User: How does this starting nanobody sit on its target, a restriction endonuclease type IV Mrr domain-containing protein?

Target, possibly a single domain: MTGYEFEHFLKTLFGKMGYRVEHTKLSGDQGADLIISKLGEKIVVQAKRQSAKINNKAIQQAVAAVKHYGADRGMVVTNSQFTRSAVELANSNNIELLNRSELQKLIGKYF

Starting binder: DVQLQASGGGSVQAGGSLRLSCVASQNVKGFHGRGWYRQVPGSQRERVALIRTFYTTEAGSVEGRFTISRDNAKNSIYLQMNNLKPEDSAVYYCRASYSSDYWGQGTQVTVSS

Backbone model:
Amino acid sequence: MTGYEFEHFLKTLFGKMGYRVEHTKLSGDQGADLIISKLGEKIVVQAKRQSAKINNKAIQQAVAAVKHYGADRGMVVTNSQFTRSAVELANSNNIELLNRSELQKLIGKYF
Amino acid sequence: DVQLQASGGGSVQAGGSLRLSCVASQNVKGFHGRGWYRQVPGSQRERVALIRTFYTTEAGSVEGRFTISRDNAKNSIYLQMNNLKPEDSAVYYCRASYSSDYWGQGTQVTVSS
């Protein structure tokens, strides 16, 4: 599964959850791949499909995307794990993280 | 600007139950389910339960006894606390992140043995 296919899969998943989902114009370059919204909340989502753990760069991208898109908050979703430093940075910056196991639980619930 | 009003604390015997409520003053963009924290004097505020975007979590020390929930129509989040223990005694704070971090004023929970 490519990163593009992963983003499309997440779009379908979030749609099943009742979110309005939009792709960003510049995937990866603006620090967000998707913008999801529900009940007046706007969330930017950075989608990371890779085998290696997600580091601080993804968190920094999400923080920047929140500002760029005027979102209420940010999220990083991965099929992998996060480094300890990424978790700490996300906590400090109010970025929500979803790792492989959390994502798998959502998939099981909605597919 | 959003204000959070916490309520439902009180005194209860061990084994008892309490339900905490946290009501937002306005703005139906809603709570995004940050959660409940608690603090004993002289200690850091600790996370008790969170409403994550897609699911809820509870701290291990309260797992199976506390349940967090929300009612978006009432701009509220709740903490149902069952089988209370003396070590659960603390000031409980609700928190929400919307455009900024917002904290309730706290509600005291006291569990006697």

Model: Mostly through CDR2. Binder Phe54 lies among largely hydrophobic target residues, Arg52 and Thr53 bond to the strand carrying the target's Glu96 and Leu97, and Tyr55 meets its helical Glu102. In CDR1, His32 and Arg34 lie near the target's Arg73. Numbering is sequential along each chain, not an antibody scheme. All structures and binding changes here are computed, not measured. Each step is compared with the parent, the best design so far.

User: Binder Thr57 and Ser100 have no steady target contact. Is Thr57His/Ser100Gly bad news for binding?

Model: No, it is predicted to be good news, and this becomes the parent. Neither new residue makes steady contact, so the cause is unclear, though binder Arg34 no longer crowds the target's like-charged Arg73.

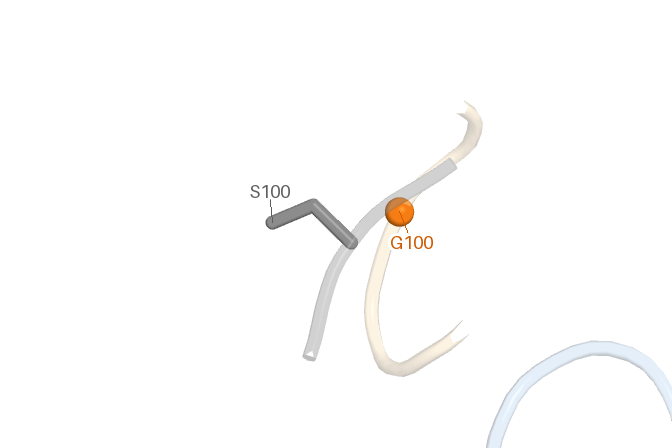
Ser100Gly, with the old binder laid onto the new pose and no target residue close enough to draw; close-ups show old side chains gray, new ones orange and target residues blue. These views use one predicted model apiece and draw its polar contacts as dashes; some don't hold up in repeat predictions, and the text doesn't count them.

User: His32 touches the target's Arg73 and Asn94, and Phe54 its Phe14, Met17, Tyr19, Met75, Leu98 and Leu106. Is binding lower or higher after His32Pro/Phe54Leu?

Model: Much lower, in the prediction. The binder finds no reliable placement, and either change could be responsible.

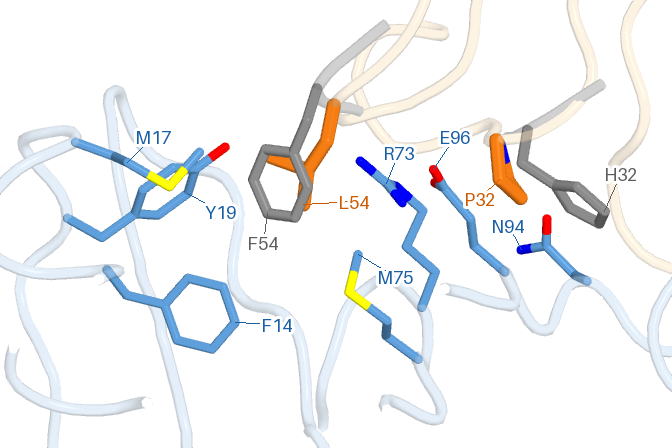
His32Pro/Phe54Leu laid onto the parent's pose, near target Phe14, Met17, Arg73 and Asn94.

User: Briefly: Phe54Leu alone, in that same pocket, and binding?

Model: It is predicted to impair it greatly, again with no dependable pose. Leucine is hydrophobic too, so the pocket probably needs phenylalanine's size and flat shape.

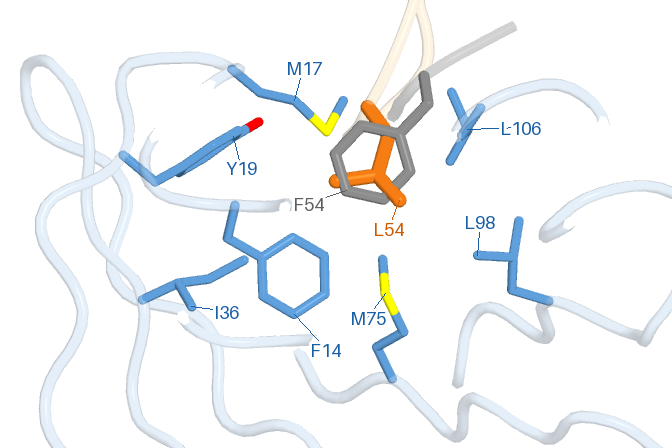
Phe54Leu beside target Phe14, Met17, Tyr19 and Met75.

User: Lys29 touches the target's Gly40, Glu41 and Asp72, and Tyr55 its Leu98, Glu102, Lys105 and Leu106. Does Lys29Phe/Tyr55Ala outperform the parent?

Model: No, it is predicted to underperform badly, and its placement is uncertain. Alanine may leave the target's leucines uncovered, or phenylalanine may suit the acidic patch poorly.

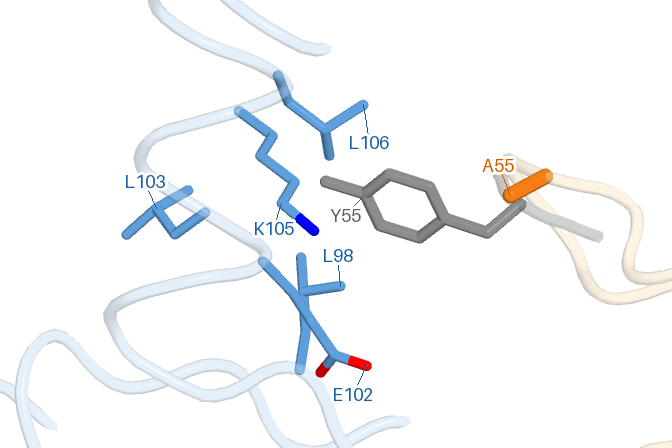
Tyr55Ala beside target Leu98, Glu102, Lys105 and Leu106.

User: Gly30's backbone bonds to the target's Asn94, which Ser97 grazes. Is Gly30Ser/Ser97Asp bad news?

Model: Yes, computed binding falls. Ser30 keeps the bond, and Asp97 only brushes the target's Asn91 and Asn94. Binder Tyr55 slips off target Leu106, but the contacts offer little explanation.

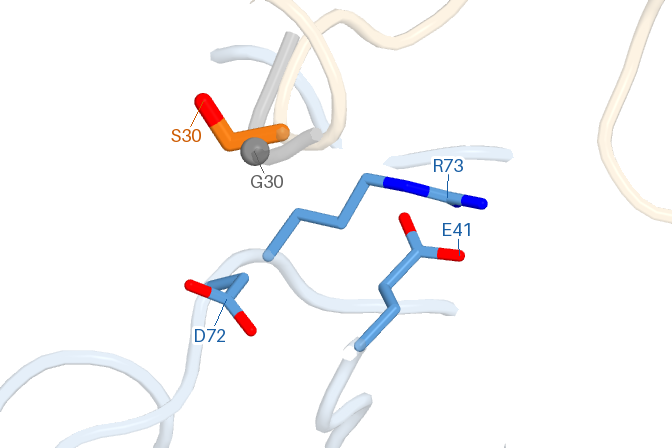
Gly30Ser near target Glu41, Asp72 and Arg73.

User: With Gly30 at the target's Asn94 and Phe54 in the pocket, is binding lower or higher after Gly30Leu/Phe54Trp?

Model: Far lower, by the model, with no trustworthy pose. Tryptophan may be too large for the pocket, although Leu30 could contribute.

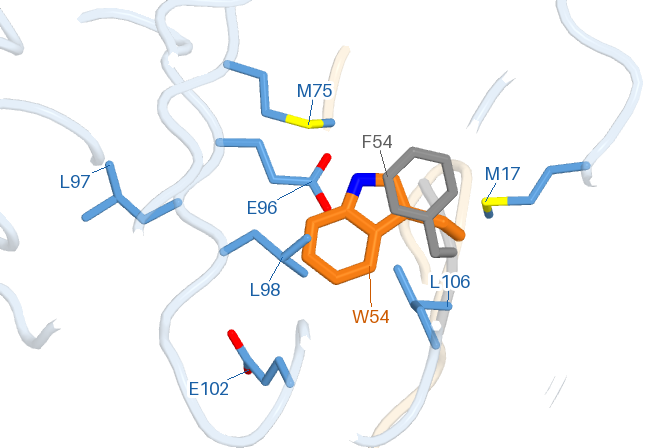
Phe54Trp laid onto the parent's pose, near target Met17, Met75 and Leu98.

User: Lys29 meets the acidic patch, while Arg52 forms salt bridges with the target's Glu96 and Glu102 and bonds to its Leu97 backbone. Briefly: Lys29Val/Arg52Lys?

Model: It sharply impairs predicted binding, leaving the pose unresolved. Lysine keeps the charge but lacks arginine's broad hydrogen-bonding group, a plausible cause that cannot be separated from Val29.

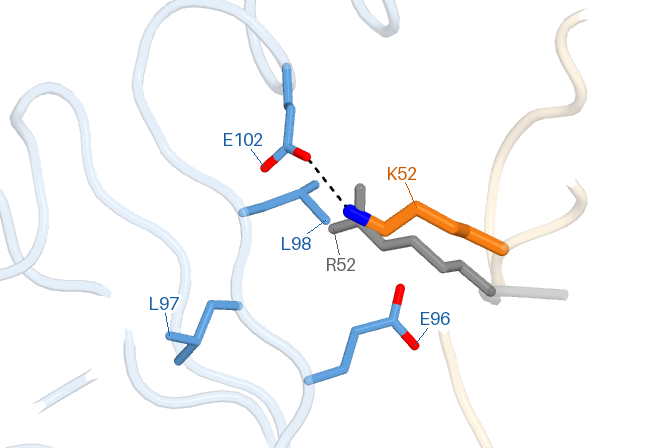
Arg52Lys beside target Glu96, Leu97 and Glu102.

User: Lys29 bonds to the target's Gly40 backbone, and Tyr55 to its Glu102 backbone. Does Lys29Ser/Tyr55Phe outperform the parent?

Model: No, they are predicted to perform alike, so the parent stays. Ser29 only skims the target's Glu41 and Arg73, while Phe55 keeps the tyrosine's packing. Neither the lysine nor the hydroxyl seems essential here.

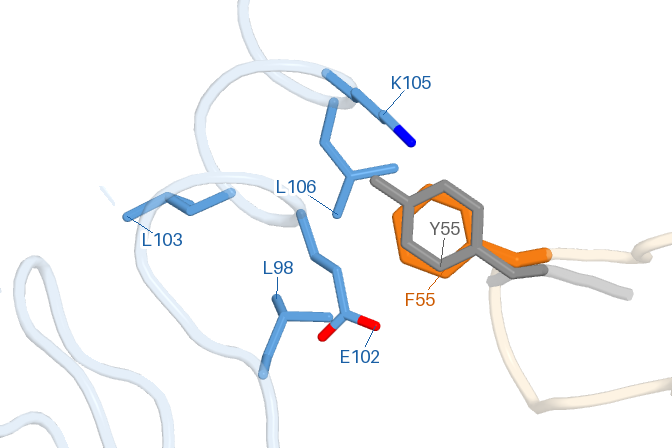
Tyr55Phe beside target Leu98, Glu102, Lys105 and Leu106.

User: In CDR3, Ser99 hardly reaches the target's Ser92. Is Ser99Tyr bad news?

Model: No, the predicted gain is large, and it is carried forward. Tyr99 rests against the target's Asn93 and Asn94, with a backbone hydrogen bond to Asn94, and binder Gly100 now pairs backbones with target Asn91. The ring probably settles CDR3 against this helix end.

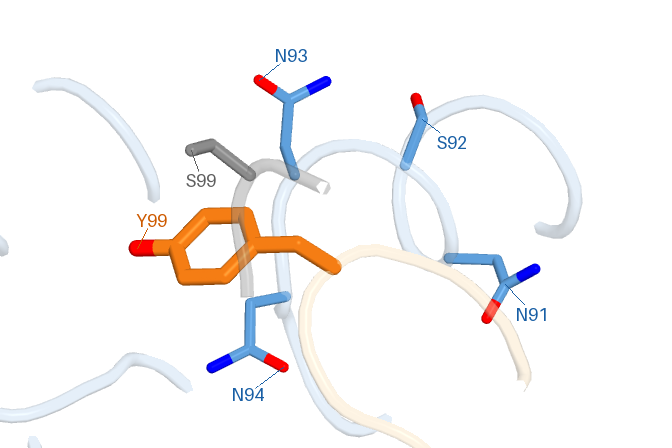
Ser99Tyr beside target Asn91, Ser92, Asn93 and Asn94.

User: Tyr55 now packs against and bonds to the target's Glu102, and Asp101 grazes its Asn91. Is binding lower or higher after Tyr55Leu/Asp101Tyr?

Model: Higher, as modelled, and both changes join the parent. Leu55 contacts the target's Glu102 and Leu106, and Tyr101 lies against its Asn91. Added packing at either site could explain the gain.

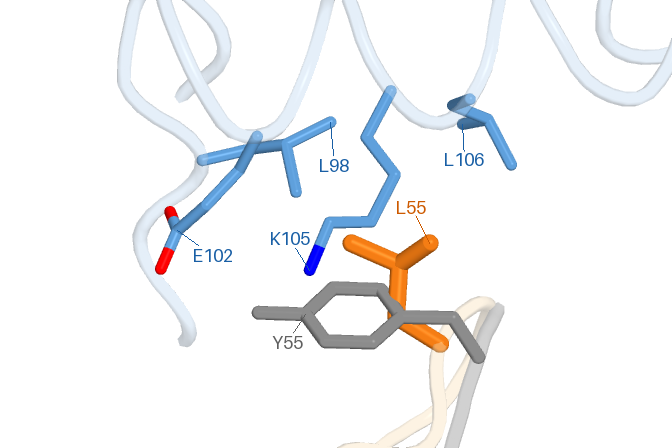
Tyr55Leu beside target Leu98, Glu102, Lys105 and Leu106.

User: Gly30's backbone now bonds to the target's Glu41 and Asn94, and Phe54 fills the pocket. Briefly: Gly30Ser/Phe54Val?

Model: It impairs predicted binding. Ser30 trades the target's Glu41 for its Asp72 backbone. Val54 still touches target Met17, Tyr19 and Leu106 but misses Phe14, Ile36 and Met75, suggesting an underfilled pocket, though the serine may share the blame.

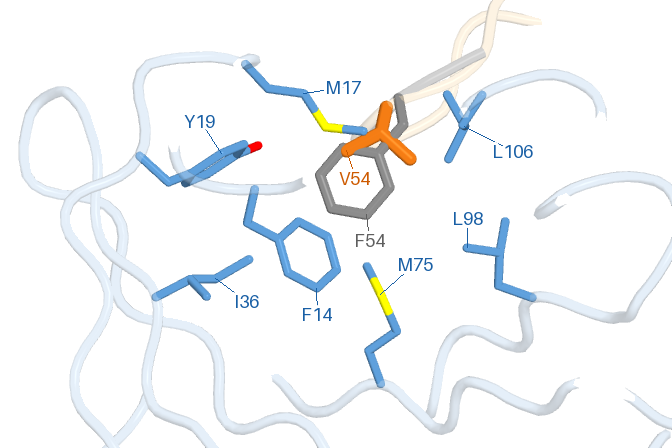
Phe54Val beside target Phe14, Met17, Tyr19, Ile36 and Met75.

User: Lys29 bonds to the target's Gly40 and now forms a salt bridge with its Asp72, while Tyr101 lies on its Asn91. Does Lys29Tyr/Tyr101Ser outperform the parent?

Model: No, it is expected to underperform by a wide margin. Tyr29 only packs against the target's Glu41, and Ser101 scarcely reaches Asn91. Weakening both sites together may be the cost.

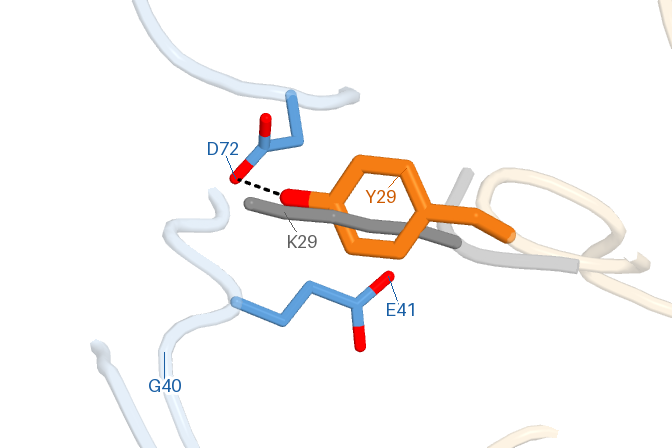
Lys29Tyr beside target Gly40, Glu41 and Asp72.

User: Thr53 bonds to the target's Arg73 and Glu96 and touches its Met75; Tyr101 covers its Asn91. Is Thr53Tyr/Tyr101Phe bad news?

Model: Yes, very bad for predicted binding. Phe101 keeps its packing, but Tyr53 abandons the target's Glu96 and Met75 for Glu41, Ile43 and Arg73, and binder Lys29 loses contacts. The bulk at 53 is the likelier cause.

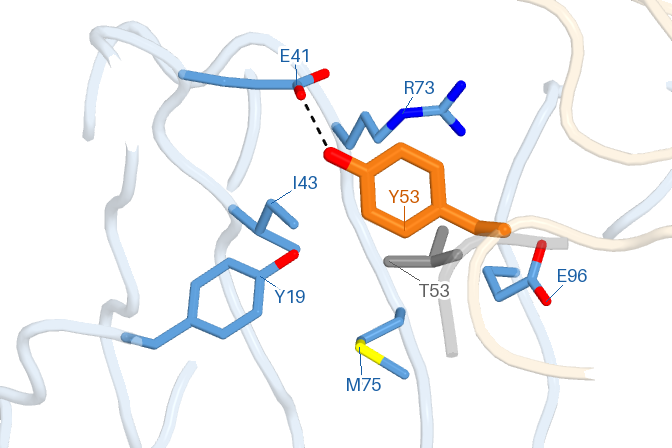
Thr53Tyr among target Glu41, Ile43, Arg73, Met75 and Glu96.

User: Gly30 bonds to the target's Glu41 and Asn94, and Arg52 to its Leu97 and Glu102. Is binding lower or higher after Gly30Asp/Arg52Gly?

Model: Predicted binding is much lower. Asp30 makes no lasting contact, and Gly52 merely brushes the target's Glu96. Losing the arginine's bonds and bringing an acid toward an acidic patch could both hurt.

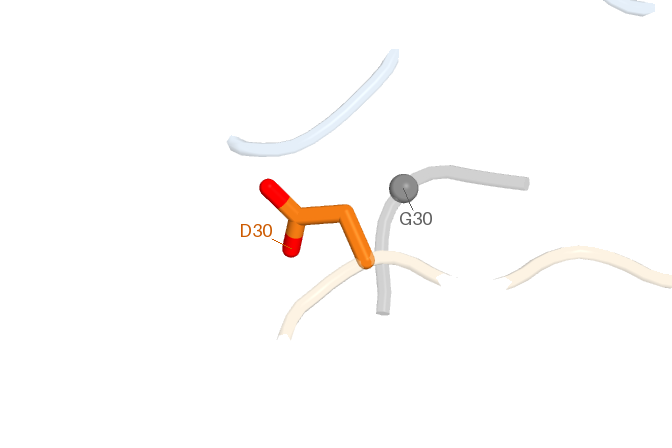
Gly30Asp, with the old binder laid onto the new pose and no target residue close enough to draw.

User: Lys29 pairs with the target's Asp72, and Gly100 with its Asn91 backbone. Briefly: Lys29Asn/Gly100Ser?

Model: It impairs computed binding. Asn29 keeps the target's Gly40 and Glu41 but loses the salt bridge. Ser100 loses the backbone bond, and binder Tyr101 leaves target Asn91. Glycine's flexibility may be what lets CDR3 lie close.

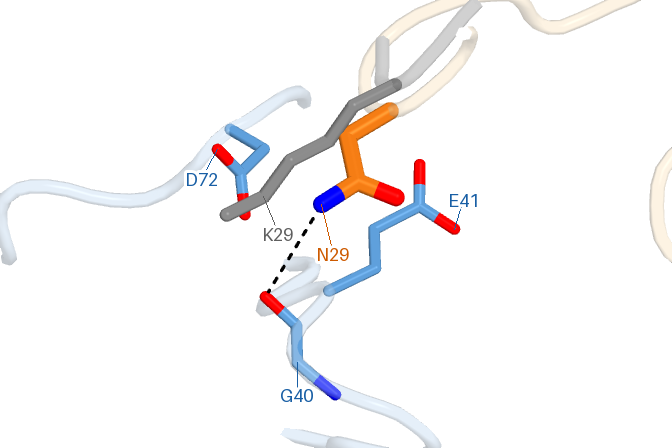
Lys29Asn beside target Gly40, Glu41 and Asp72.

User: Phe54 occupies the pocket, and Gly100 holds the target's Asn91 backbone. Does Phe54Arg/Gly100Arg outperform the parent?

Model: No, it falls far short in the prediction, with no credible pose. Burying a charge among hydrophobic residues is probably costly, and Arg100 may also disturb CDR3.

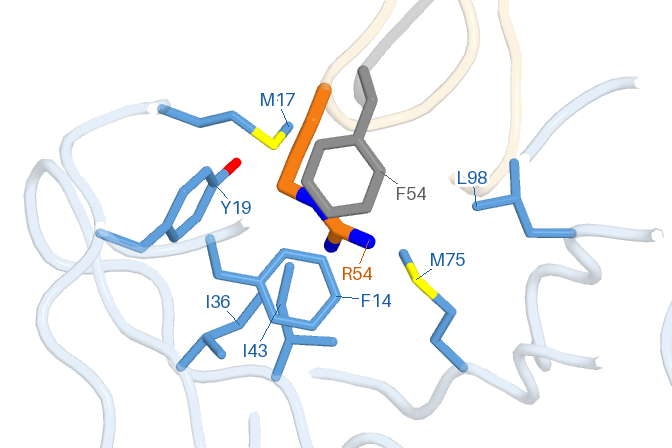
Phe54Arg laid onto the parent's pose, near target Phe14, Met17, Ile36 and Met75.

User: Thr53 holds the target's Arg73, Met75 and Glu96, and Tyr99 its Asn93 and Asn94. Is Thr53Gln/Tyr99Phe bad news?

Model: Yes, the predicted loss is large. Phe99 preserves the tyrosine's contacts, which points toward Gln53. It bonds to the target's Tyr19, Glu41 and Arg73 but, like Tyr53, gives up Glu96 and Met75. The new bonds apparently cannot replace threonine's compact fit.

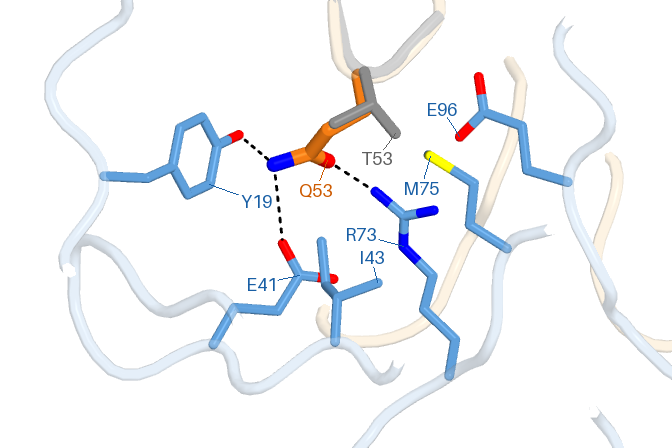
Thr53Gln among target Tyr19, Glu41, Arg73, Met75 and Glu96.

User: Gly30 bonds to the target's Glu41 and Asn94, and Tyr101 rests on its Asn91. Is binding lower or higher after Gly30Leu/Tyr101Asp?

Model: Neither; it is predicted to be essentially the same, and the parent stays. Asp101 only grazes the target's Asn91, while Leu30 keeps the Asn94 bond and packs against Asp72. New CDR1 backbone bonds to target Arg73 may offset losses in CDR3.

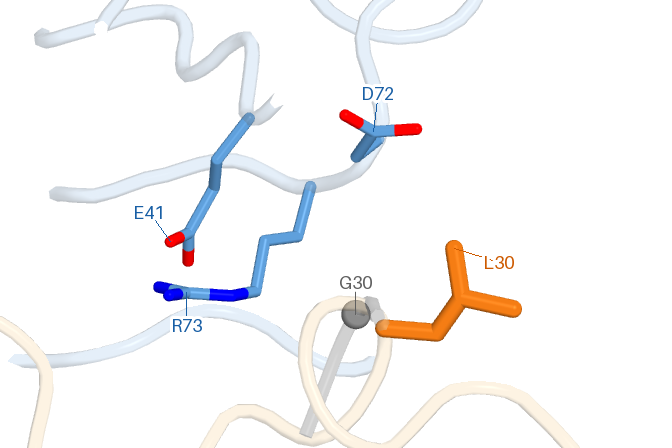
Gly30Leu beside target Glu41, Asp72 and Arg73.

User: Tyr99 and Tyr101 cover the target's Asn91, Asn93 and Asn94. Briefly: Tyr99Glu/Tyr101Lys?

Model: It severely impairs predicted binding. Neither new residue holds a contact, and binder Gly100 loses its backbone bond. Flexible charged side chains seem poor substitutes for rings on this neutral, polar surface.

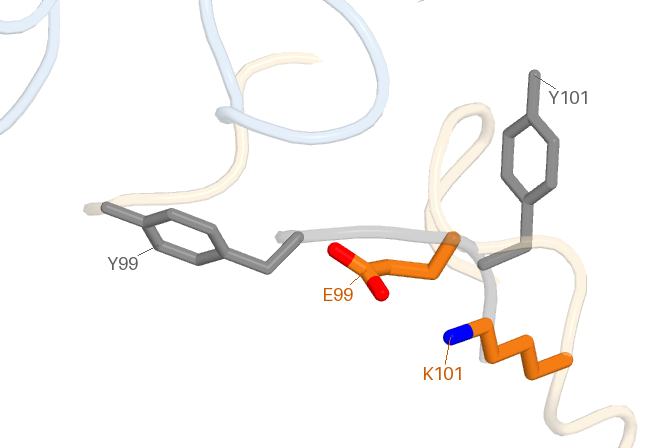
Tyr99Glu/Tyr101Lys, with the old binder laid onto the new pose and no target residue close enough to draw.

User: Which design is best overall?

Model: The one carrying Tyr55Leu/Thr57His/Ser99Tyr/Ser100Gly/Asp101Tyr. It is predicted to bind far better than the start, with a confidently modelled interface.

Final binder: DVQLQASGGGSVQAGGSLRLSCVASQNVKGFHGRGWYRQVPGSQRERVALIRTFLTHEAGSVEGRFTISRDNAKNSIYLQMNNLKPEDSAVYYCRASYYGYYWGQGTQVTVSS

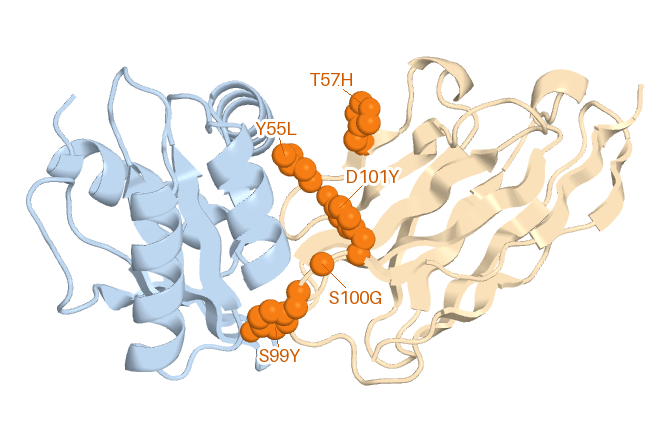
The final complex, with the target pale blue, the binder pale orange and side chains that differ from the start as orange spheres.

User: What does this target want from a binder?

Model: The predictions favor a CDR2 core: Phe54 in the hydrophobic pocket, a small hydrogen-bonding Thr53 at the target's Arg73 and Glu96, and Arg52 reaching its Leu97 backbone and Glu102. Binder position 55 seems to need hydrophobic bulk, whether leucine or a ring.

In CDR3, they favor an aromatic residue at 99 against the target's Asn93 and Asn94, the clearest single gain, followed by glycine at 100. Tyr101 adds packing but appears less essential. In CDR1, Lys29 suits the target's acidic patch and Gly30 supplies backbone bonds, though each tolerates some substitution.

They disfavor smaller, larger or charged replacements for Phe54, longer side chains at 53, losing Arg52, and charges at both 99 and 101. Most of these warnings come from paired changes; only Phe54Leu is predicted to be harmful in isolation.